Engineer: The target is a putative secreted protein from ticks (Ixodoidea): MAASLRLELLALVVTRLMAIFEASEFTVVDYTTCGGEALQVRVDPCEQLPCSFKKGRSVKIEMDFAASKNQSQVSVGIMGKAGGMLLPLPFNQKDGCKGSGLDCPLVAGRNYTVSRAVRVYRIYPKMEILAVFEIRGNDGEVLACVQFPVHIQ

The starting minibinder is: NKYEELYEKAKEEFEKFKSEASSNSQEDRSLASALQFLLDQLGNPEDFDDDDDDDIVEEIREILEWYLDEMDNEEGKRAIREMLALLKQLQ

Predicted complex (target, then binder):
């Protein structure tokens, strides 16, 4: 009976650890808005703010937002700010309808999820930075813009 | 030495782009800020992490090539080409 109980407890712990690992790939994070109507931001990996990003790895950022108008053109921007300096990040802001998880055109009154994978380049400084994730529509209208702190390590 | 000569040439072309960018679009000003960061790194290559030198050089090349492909400003393109030529000295 004691050996059987220990095996059951060990199995429960392993199962709980495996479920926690798999269930926690994305974390909902708090953010500061810089315009538009963001509904939720999720980051993988992130356990708590500031999110800890390791150099040489990729991270995923997702944002839910509301489209208040029909939008035929969409651009997506991701920036990292270190003090007053922008960190270099290759991205395609001109056509956010490709590779961002969006079904364009956007229809007024619907919610959407935009998603991007971001490389954390080794040339980035080991410091706290401000991540900015922004999506714009027709004529450069800000549909959503969010900022949250990240610690690069 | 040759690295310092190429660095000064890259810096000269970048300062021309930066000057134009200050009165142009926000996109150009943002690109100038990003290129400033990369140029500063190339001015201190001894500060690269010894374990990561080859990866860092490849990252800078990838970023510069992406910007070269996306940029419309000819002075900016010249600055990037000079930075790529400088980067070759580290490979």
């Amino acid at each position: 009976m004691a050996a059987s109980l220990r095996l059951e407890l060990l199995a429960l712990v392993v199962t709980r650890l495996m479920a926690i690992f798999e269930a926690s790939e994305f974390t909902v994070v708090d953010y500061t808005t810089c315009g538009g109507e963001a509904l939720q931001v999720r980051v993988d990996p992130c356990e708590q703010l500031p999110c800890s990003f390791k150099k040489g790895r990729s991270v995923k950022i997702e944002m839910d937002f509301a489209a208040s108008k029909n939008q035929s053109q969409v651009s997506v921007g991701i920036m990292g700010k270190a003090g007053g300096m922008l960190l270099p990040l290759p991205f395609n802001q001109k056509d956010g309808c490709k590779g961002s998880g969006l079904d364009c055109p956007l229809v007024a009154g619907r919610n959407y999820t935009v998603s991007r994978a971001v490389r954390v380049y080794r040339i980035y400084p080991k410091m706290e930075i401000l991540a900015v994730f922004e999506i714009r529509g027709n004529d450069g209208e800000v549909l959503a813009c969010v900022q949250f702190p990240v610690h690069i390590q | 030495n040759k690295y310092e000569e190429l660095y000064e040439k890259a810096k000269e072309e970048f300062e021309k782009f930066k000057s134009e960018a200050s009165s142009n679009s926000q996109e150009d000003r943002s690109l100038a800020s990003a290129l400033q960061f990369l140029l500063d790194q190339l001015g201190n290559p001894e500060d690269f992490d010894d374990d990561d030198d080859d990866d860092i050089v490849e990252e800078i090349r990838e970023i510069l090539e992406w910007y070269l492909d996306e940029m419309d400003n000819e002075e900016g393109k010249r600055a990037i080409r000079e930075m790529l030529a400088l980067l070759k000295q580290l490979q």

Where do they meet?

Analyst: Binder helices 2 and 3 cover a largely hydrophobic target strand around Leu87 and Pro88, and a loop from Tyr121 to Pro125. Acidic binder residues pair with target Arg119 and Arg122. All structures and binding outcomes here are computed, not measured.

Engineer: The start is our reference. What do Asp52Phe and Glu59Val do?

Analyst: Asp52 forms a salt bridge with target Arg122, while Glu59 lies against target Tyr121 and Arg122 and hydrogen-bonds to that loop's backbone. The design is predicted to bind far worse. No reliable pose emerges, plausibly because hydrophobic side chains cannot replace those polar bonds.

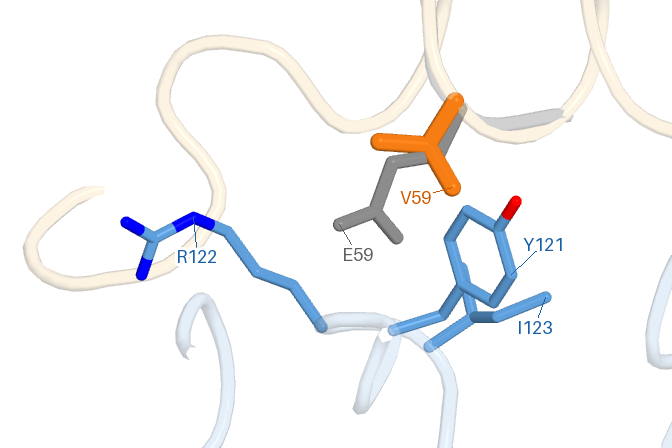
Glu59Val overlaid on the reference pose by target Tyr121, Arg122 and Ile123, with the old side chain gray, the new orange and the target blue. Throughout, dashed lines are the polar contacts of just the one model drawn; the text goes by what most predictions agree on, which may be fewer bonds.

Engineer: And the milder Glu59Asp with Glu62Gln?

Analyst: Glu59 holds the target loop, and Glu62 pairs with target Arg119. Predicted binding is much worse, with no dependable placement. Shortening one acid and neutralizing the other may loosen helix 3's grip in this background.

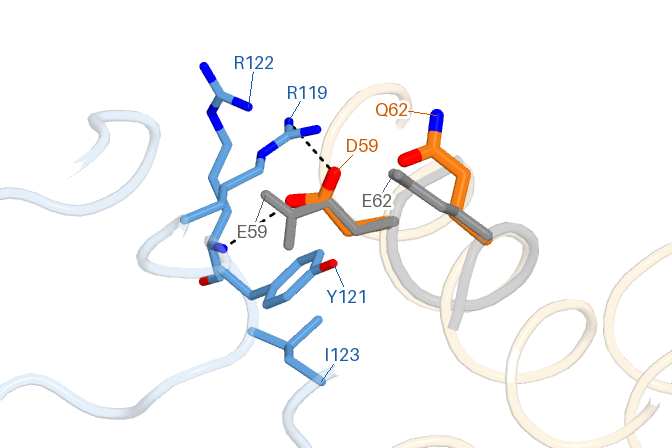
Glu59Asp and Glu62Gln near target Arg119, Tyr121 and Arg122.

Engineer: What about Asp52Lys and Ile56Trp?

Analyst: Asp52 pairs with target Arg122, and Ile56 rests on target Ile123. This design is predicted to bind about as well as the reference, which stays. Lys52 finds no lasting partner and Trp56 only grazes Ile123, so that salt bridge seems dispensable.

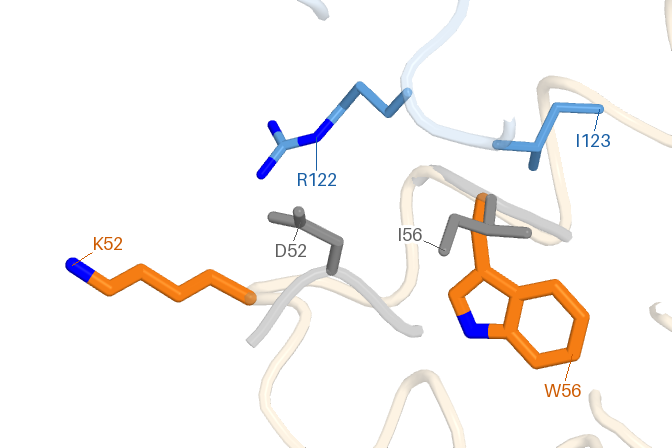
Ile56Trp and Asp52Lys with target Arg122 and Ile123.

Engineer: Suppose we combine Ala34Leu, Gln41Tyr, Glu59Asp and Trp66Ile.

Analyst: On the target, Ala34 meets Pro88, Gln41 brushes Ile123, Glu59 holds the loop backbone, and Trp66 covers Pro90 and Phe91. The combination is predicted to bind far worse. Its pose is uncertain, and no single substitution can be blamed.

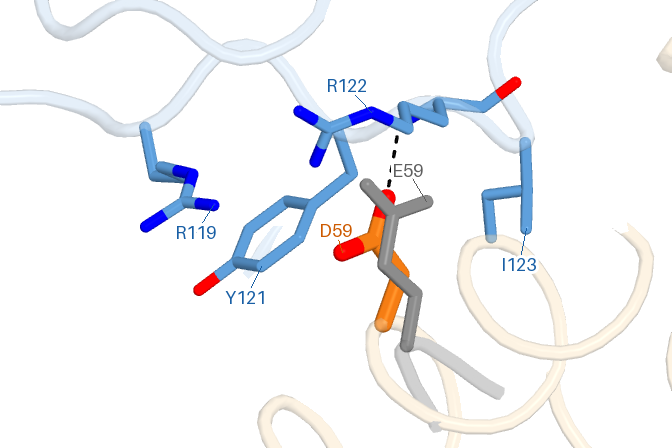
Glu59Asp beside target Arg119, Tyr121 and Arg122.

Engineer: Leu38Gly with Glu59Arg?

Analyst: Leu38 sits on target Pro88, and Glu59 beside target Arg122. Binding is predicted to be much worse, without a clear pose. Glycine may destabilize helix 2, and arginine may be repelled by the target's arginines.

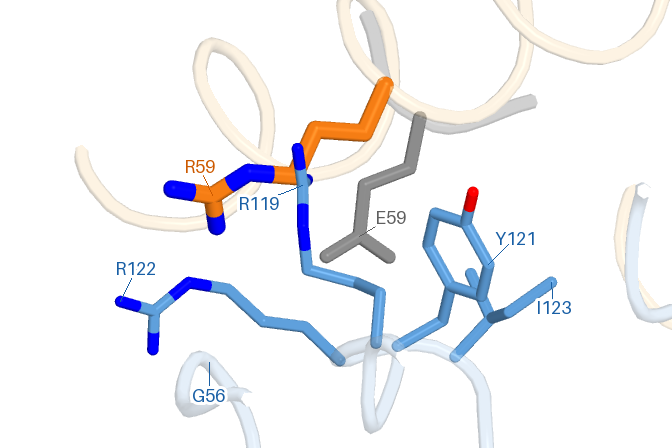
Glu59Arg overlaid on the reference pose near target Arg119 and Arg122.

Engineer: How do Leu31Ile, Asp51Tyr, Glu59Asp and Glu62Gln fare?

Analyst: Leu31 and Asp51 have no steady partners, while the glutamates engage the target loop and Arg119. This design is predicted to bind better and becomes the reference. Tyr51, in a binder loop, lies against target Lys55 and Arg122. Asp59 pairs with both target arginines and keeps a backbone hydrogen bond, and Gln62 meets target Tyr121. Since Glu59Asp and Glu62Gln fare poorly as a pair, the other substitutions appear to compensate, most plausibly through Tyr51.

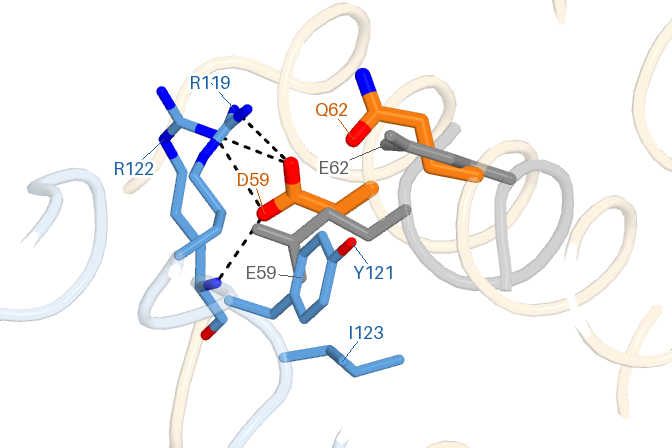
Glu59Asp and Glu62Gln with target Arg119, Tyr121 and Arg122.

Engineer: From there, what about Phe37Glu, Tyr51Arg, Asp59Asn and Glu70Tyr?

Analyst: Phe37 covers target Met85, Leu87 and Pro125. Tyr51 and Asp59 engage target Arg122, and Glu70 pairs with target Lys94. The prediction is far worse binding, with no settled pose. Likely causes include putting charge on a hydrophobic patch and removing acids that face basic residues.

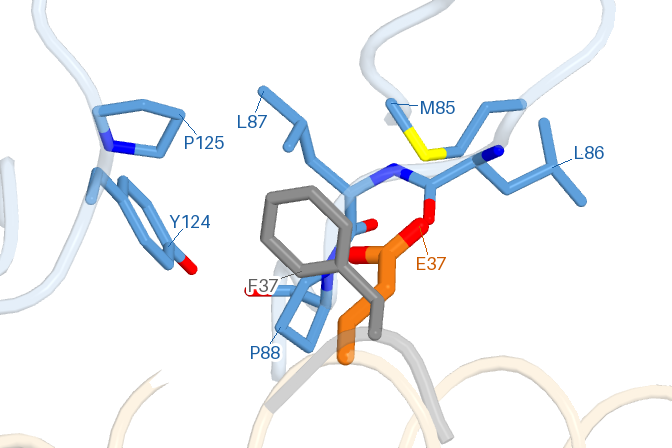
Phe37Glu overlaid on the reference pose by target Met85, Leu87 and Pro125.

Engineer: And Phe37Leu, Gln41Leu, Leu42Tyr and Phe48Leu?

Analyst: Phe37 and Gln41 share target Pro125, Leu42 meets target Ile123, and Phe48 skims target Lys55 and Arg122. This set is predicted to bind much worse and cannot be placed reliably. Shape may matter here as well as hydrophobicity.

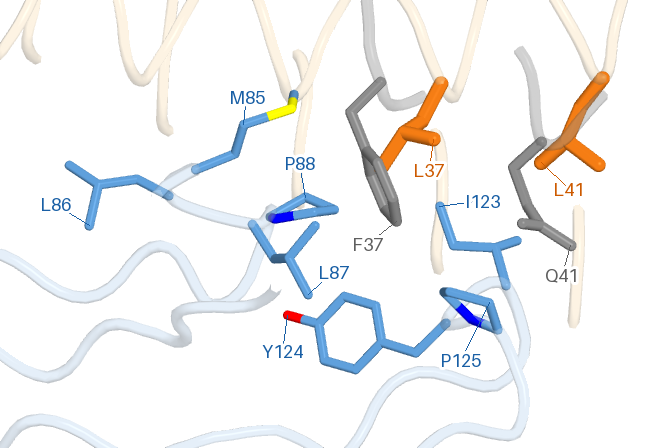
Phe37Leu and Gln41Leu near target Met85, Leu87 and Pro125.

Engineer: What of Phe37Val, Gln41Met, Ile56Tyr and Asp59Phe?

Analyst: The first two positions touch target Pro125, the others target Arg122. Predicted binding is far worse, and the pose unresolved. Valine presumably covers less of the patch, while phenylalanine cannot make aspartate's polar bonds.

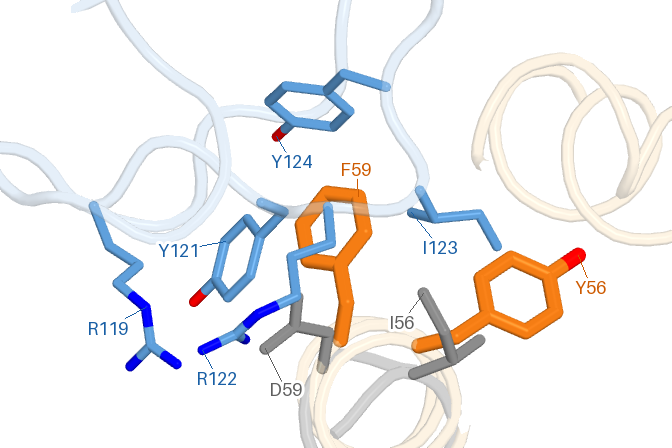
Asp59Phe and Ile56Tyr overlaid on the reference pose by target Tyr121, Arg122 and Ile123.

Engineer: Phe48Leu with Ile60Lys?

Analyst: Phe48 makes only glancing contacts, whereas Ile60 rests against target Ile123. The pair is predicted to bind far worse, with no trustworthy pose. A charge beside Ile123 is a likely cause, though Phe48Leu may contribute.

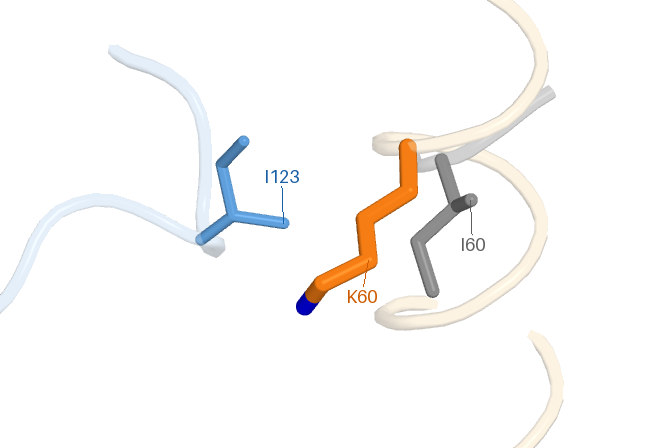
Ile60Lys beside target Ile123.

Engineer: Consider Phe37Tyr, Gln41Arg, Leu42Arg and Ile63Glu.

Analyst: On the target, Phe37 and Gln41 touch Pro125, Leu42 touches Ile123, and Ile63 touches Tyr121. Much worse binding is predicted, and the placement is unclear. The added charges probably suit this nonpolar surface poorly.

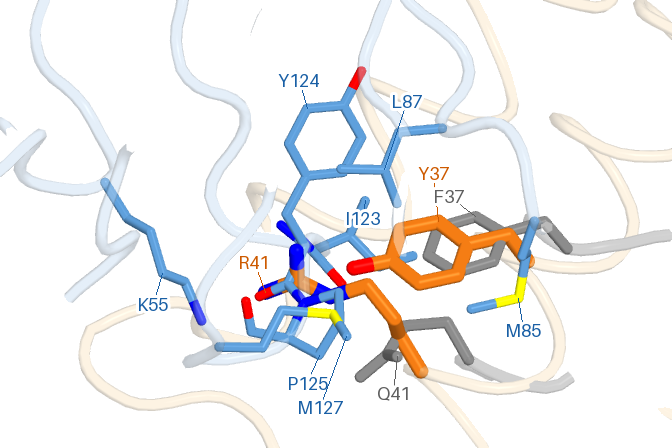
Phe37Tyr and Gln41Arg overlaid on the reference pose near target Leu87, Ile123 and Pro125.

Engineer: What happens with Leu35Ile and Leu38Val?

Analyst: In helix 2, Leu35 has no stable target contact and Leu38 now just brushes target Ile123. The design is predicted to bind far better and becomes the reference. Val38 nestles against target Ile123 and Tyr124, and binder Ile56 and Ile63 also reach Ile123. The smaller valine may let the helices seat closer, although Ile35, still without a partner, could help indirectly.

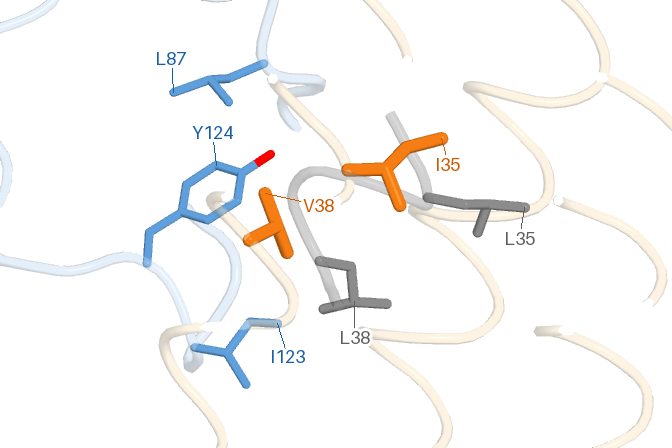
Leu38Val and Leu35Ile with target Leu87, Ile123 and Tyr124.

Engineer: How about Glu27Tyr and Ser30Gly?

Analyst: Neither helix 2 position consistently touches the target. The design is predicted to bind far worse. The new residues also lack partners, but Phe37 loses target Met127, Val38 loses target Tyr124, and Gln62 loses its hydrogen bond to target Tyr121. Local contacts don't explain this, though glycine may weaken the helix.

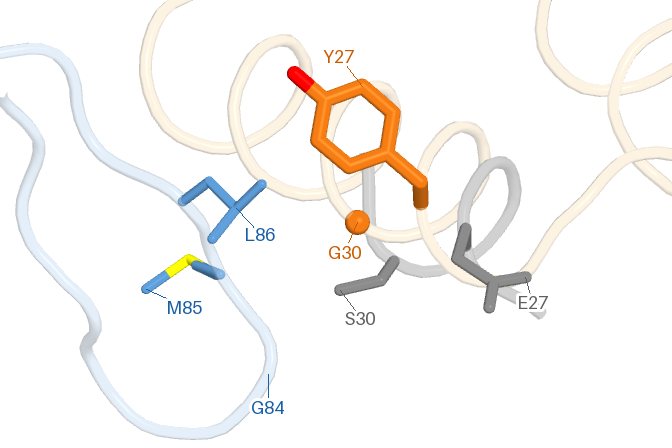
Ser30Gly and Glu27Tyr with target Gly84, Met85 and Leu86.

Engineer: And Ser30Leu, Ala34Ile, Gln41Glu and Tyr67Lys?

Analyst: Ser30 and Ala34 lack steady contacts here, while Gln41 lies on target Pro125 and Tyr67 on target Pro88. Binding is predicted to be much worse, with no convincing pose. Charged side chains may cover those prolines poorly.

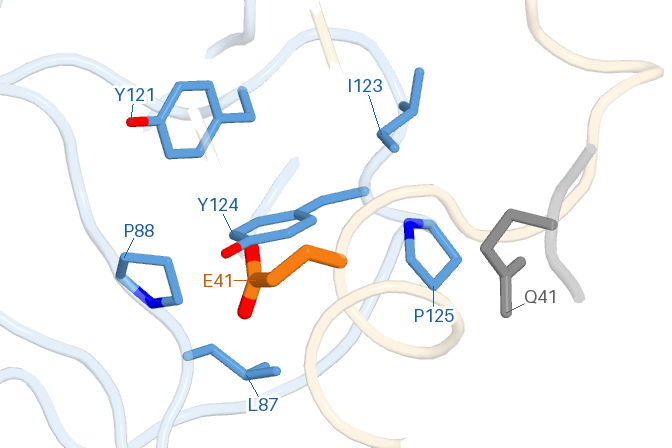
Gln41Glu overlaid on the reference pose by target Ile123, Tyr124 and Pro125.

Engineer: In the binder loop, Phe48Val and Tyr51Lys?

Analyst: Phe48 grazes target Arg122, and Tyr51 leans on it. This design is predicted to bind far worse. It docks differently, with Val48 skimming target Ala19 and Lys51 unengaged, suggesting that one or both aromatic rings help orient the binder.

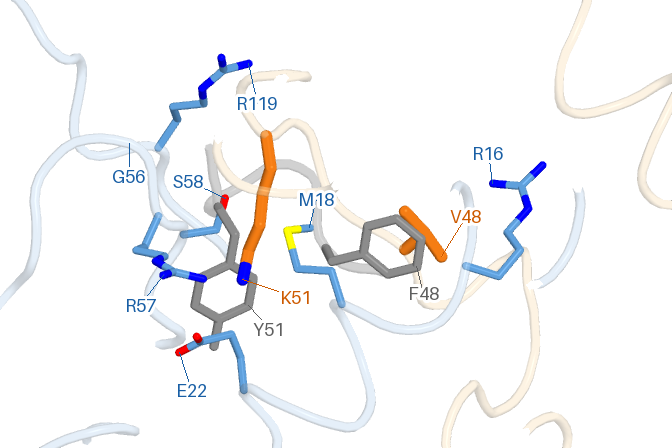
Tyr51Lys and Phe48Val, with the old binder overlaid on the new pose, near target Arg16, Met18 and Arg57.

Engineer: What do Ala34Val and Asp55Ser give?

Analyst: Ala34 has no steady partner, and Asp55 touches target Arg122. The prediction is far worse binding. Val34 reaches target Met85 and Ser55 keeps Arg122, but Val38 loses target Tyr124, and binder Ile56 and Ile63 leave target Ile123. The new contacts apparently cannot repay that lost packing.

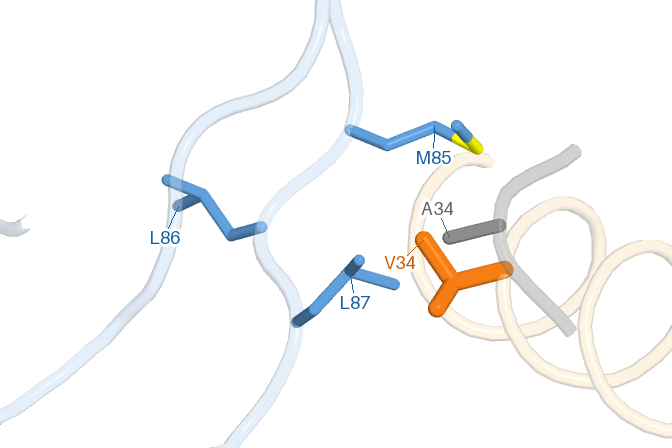
Ala34Val beside target Met85, Leu86 and Leu87.

Engineer: Ala34Ser with Asp59Gly?

Analyst: Ala34 is free, while Asp59 bonds to both the backbone and side chain of target Arg122. The pair is predicted to bind much worse. The binder shifts: Ser34 hydrogen-bonds to target Leu86's backbone, Gly59 hardly reaches the target loop, and Val38 loses its packing there. Losing the aspartate anchor is the likelier cause.

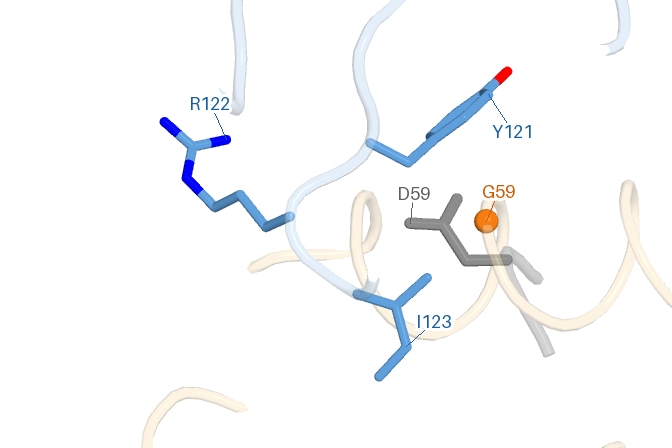
Asp59Gly with target Tyr121, Arg122 and Ile123.

Engineer: And Phe37Leu, Leu42Ile, Ile56Ser and Asp69Ser?

Analyst: Phe37 spans target Met85, Leu87, Pro125 and Met127. Leu42 brushes target Ile123, Ile56 meets it and Arg122, and Asp69 has no partner. Predicted binding is far worse. Leu37 keeps only Met85 and Pro125, Ser56 scarcely reaches Ile123, and Ile42 and Ser69 are unengaged. Reduced hydrophobic coverage probably accounts for it.

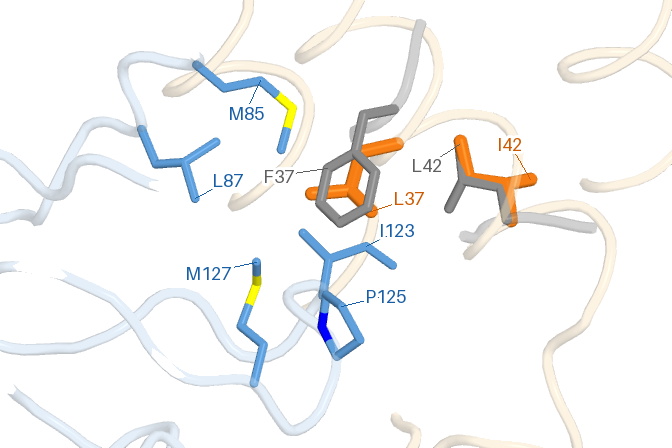
Phe37Leu and Leu42Ile near target Met85, Leu87, Pro125 and Met127.

Engineer: Which design is best overall?

Analyst: The one carrying Leu31Ile, Leu35Ile, Leu38Val, Asp51Tyr, Glu59Asp and Glu62Gln. Its interface is confidently modelled, and it is predicted to bind far better than the start: NKYEELYEKAKEEFEKFKSEASSNSQEDRSIASAIQFVLDQLGNPEDFDDYDDDDIVEDIRQILEWYLDEMDNEEGKRAIREMLALLKQLQ

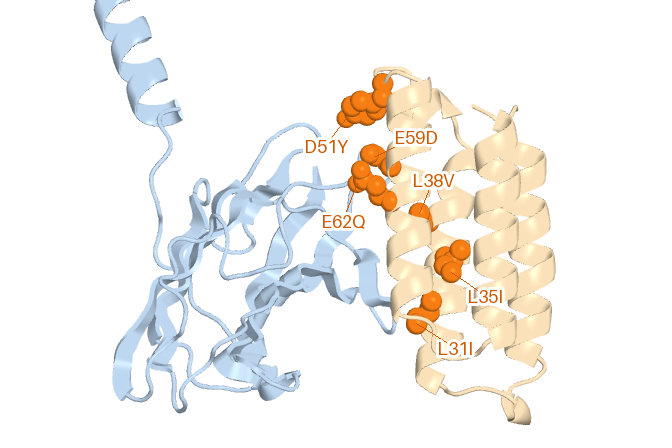
The final complex, with the target pale blue, the binder pale orange and substituted side chains as orange spheres.

Engineer: What does this target want from a binder?

Analyst: The predictions favor closely fitted hydrophobic side chains: phenylalanine at binder position 37 over target Met85, Leu87, Pro125 and Met127, a compact valine at 38 against target Ile123 and Tyr124, and isoleucines at 56 and 63 around Ile123. Binder Trp66 and Tyr67 cover target Pro88, while neutral Gln41 and Gln62 meet target Pro125 and Tyr121. For target Arg122, they favor an acid at binder position 59 and an aromatic ring at 51.

They disfavor removing that acid, shrinking Phe37, adding charge to the hydrophobic face and putting glycine in the interface helices. Because the substitutions come in groups, each single-position preference remains an inference.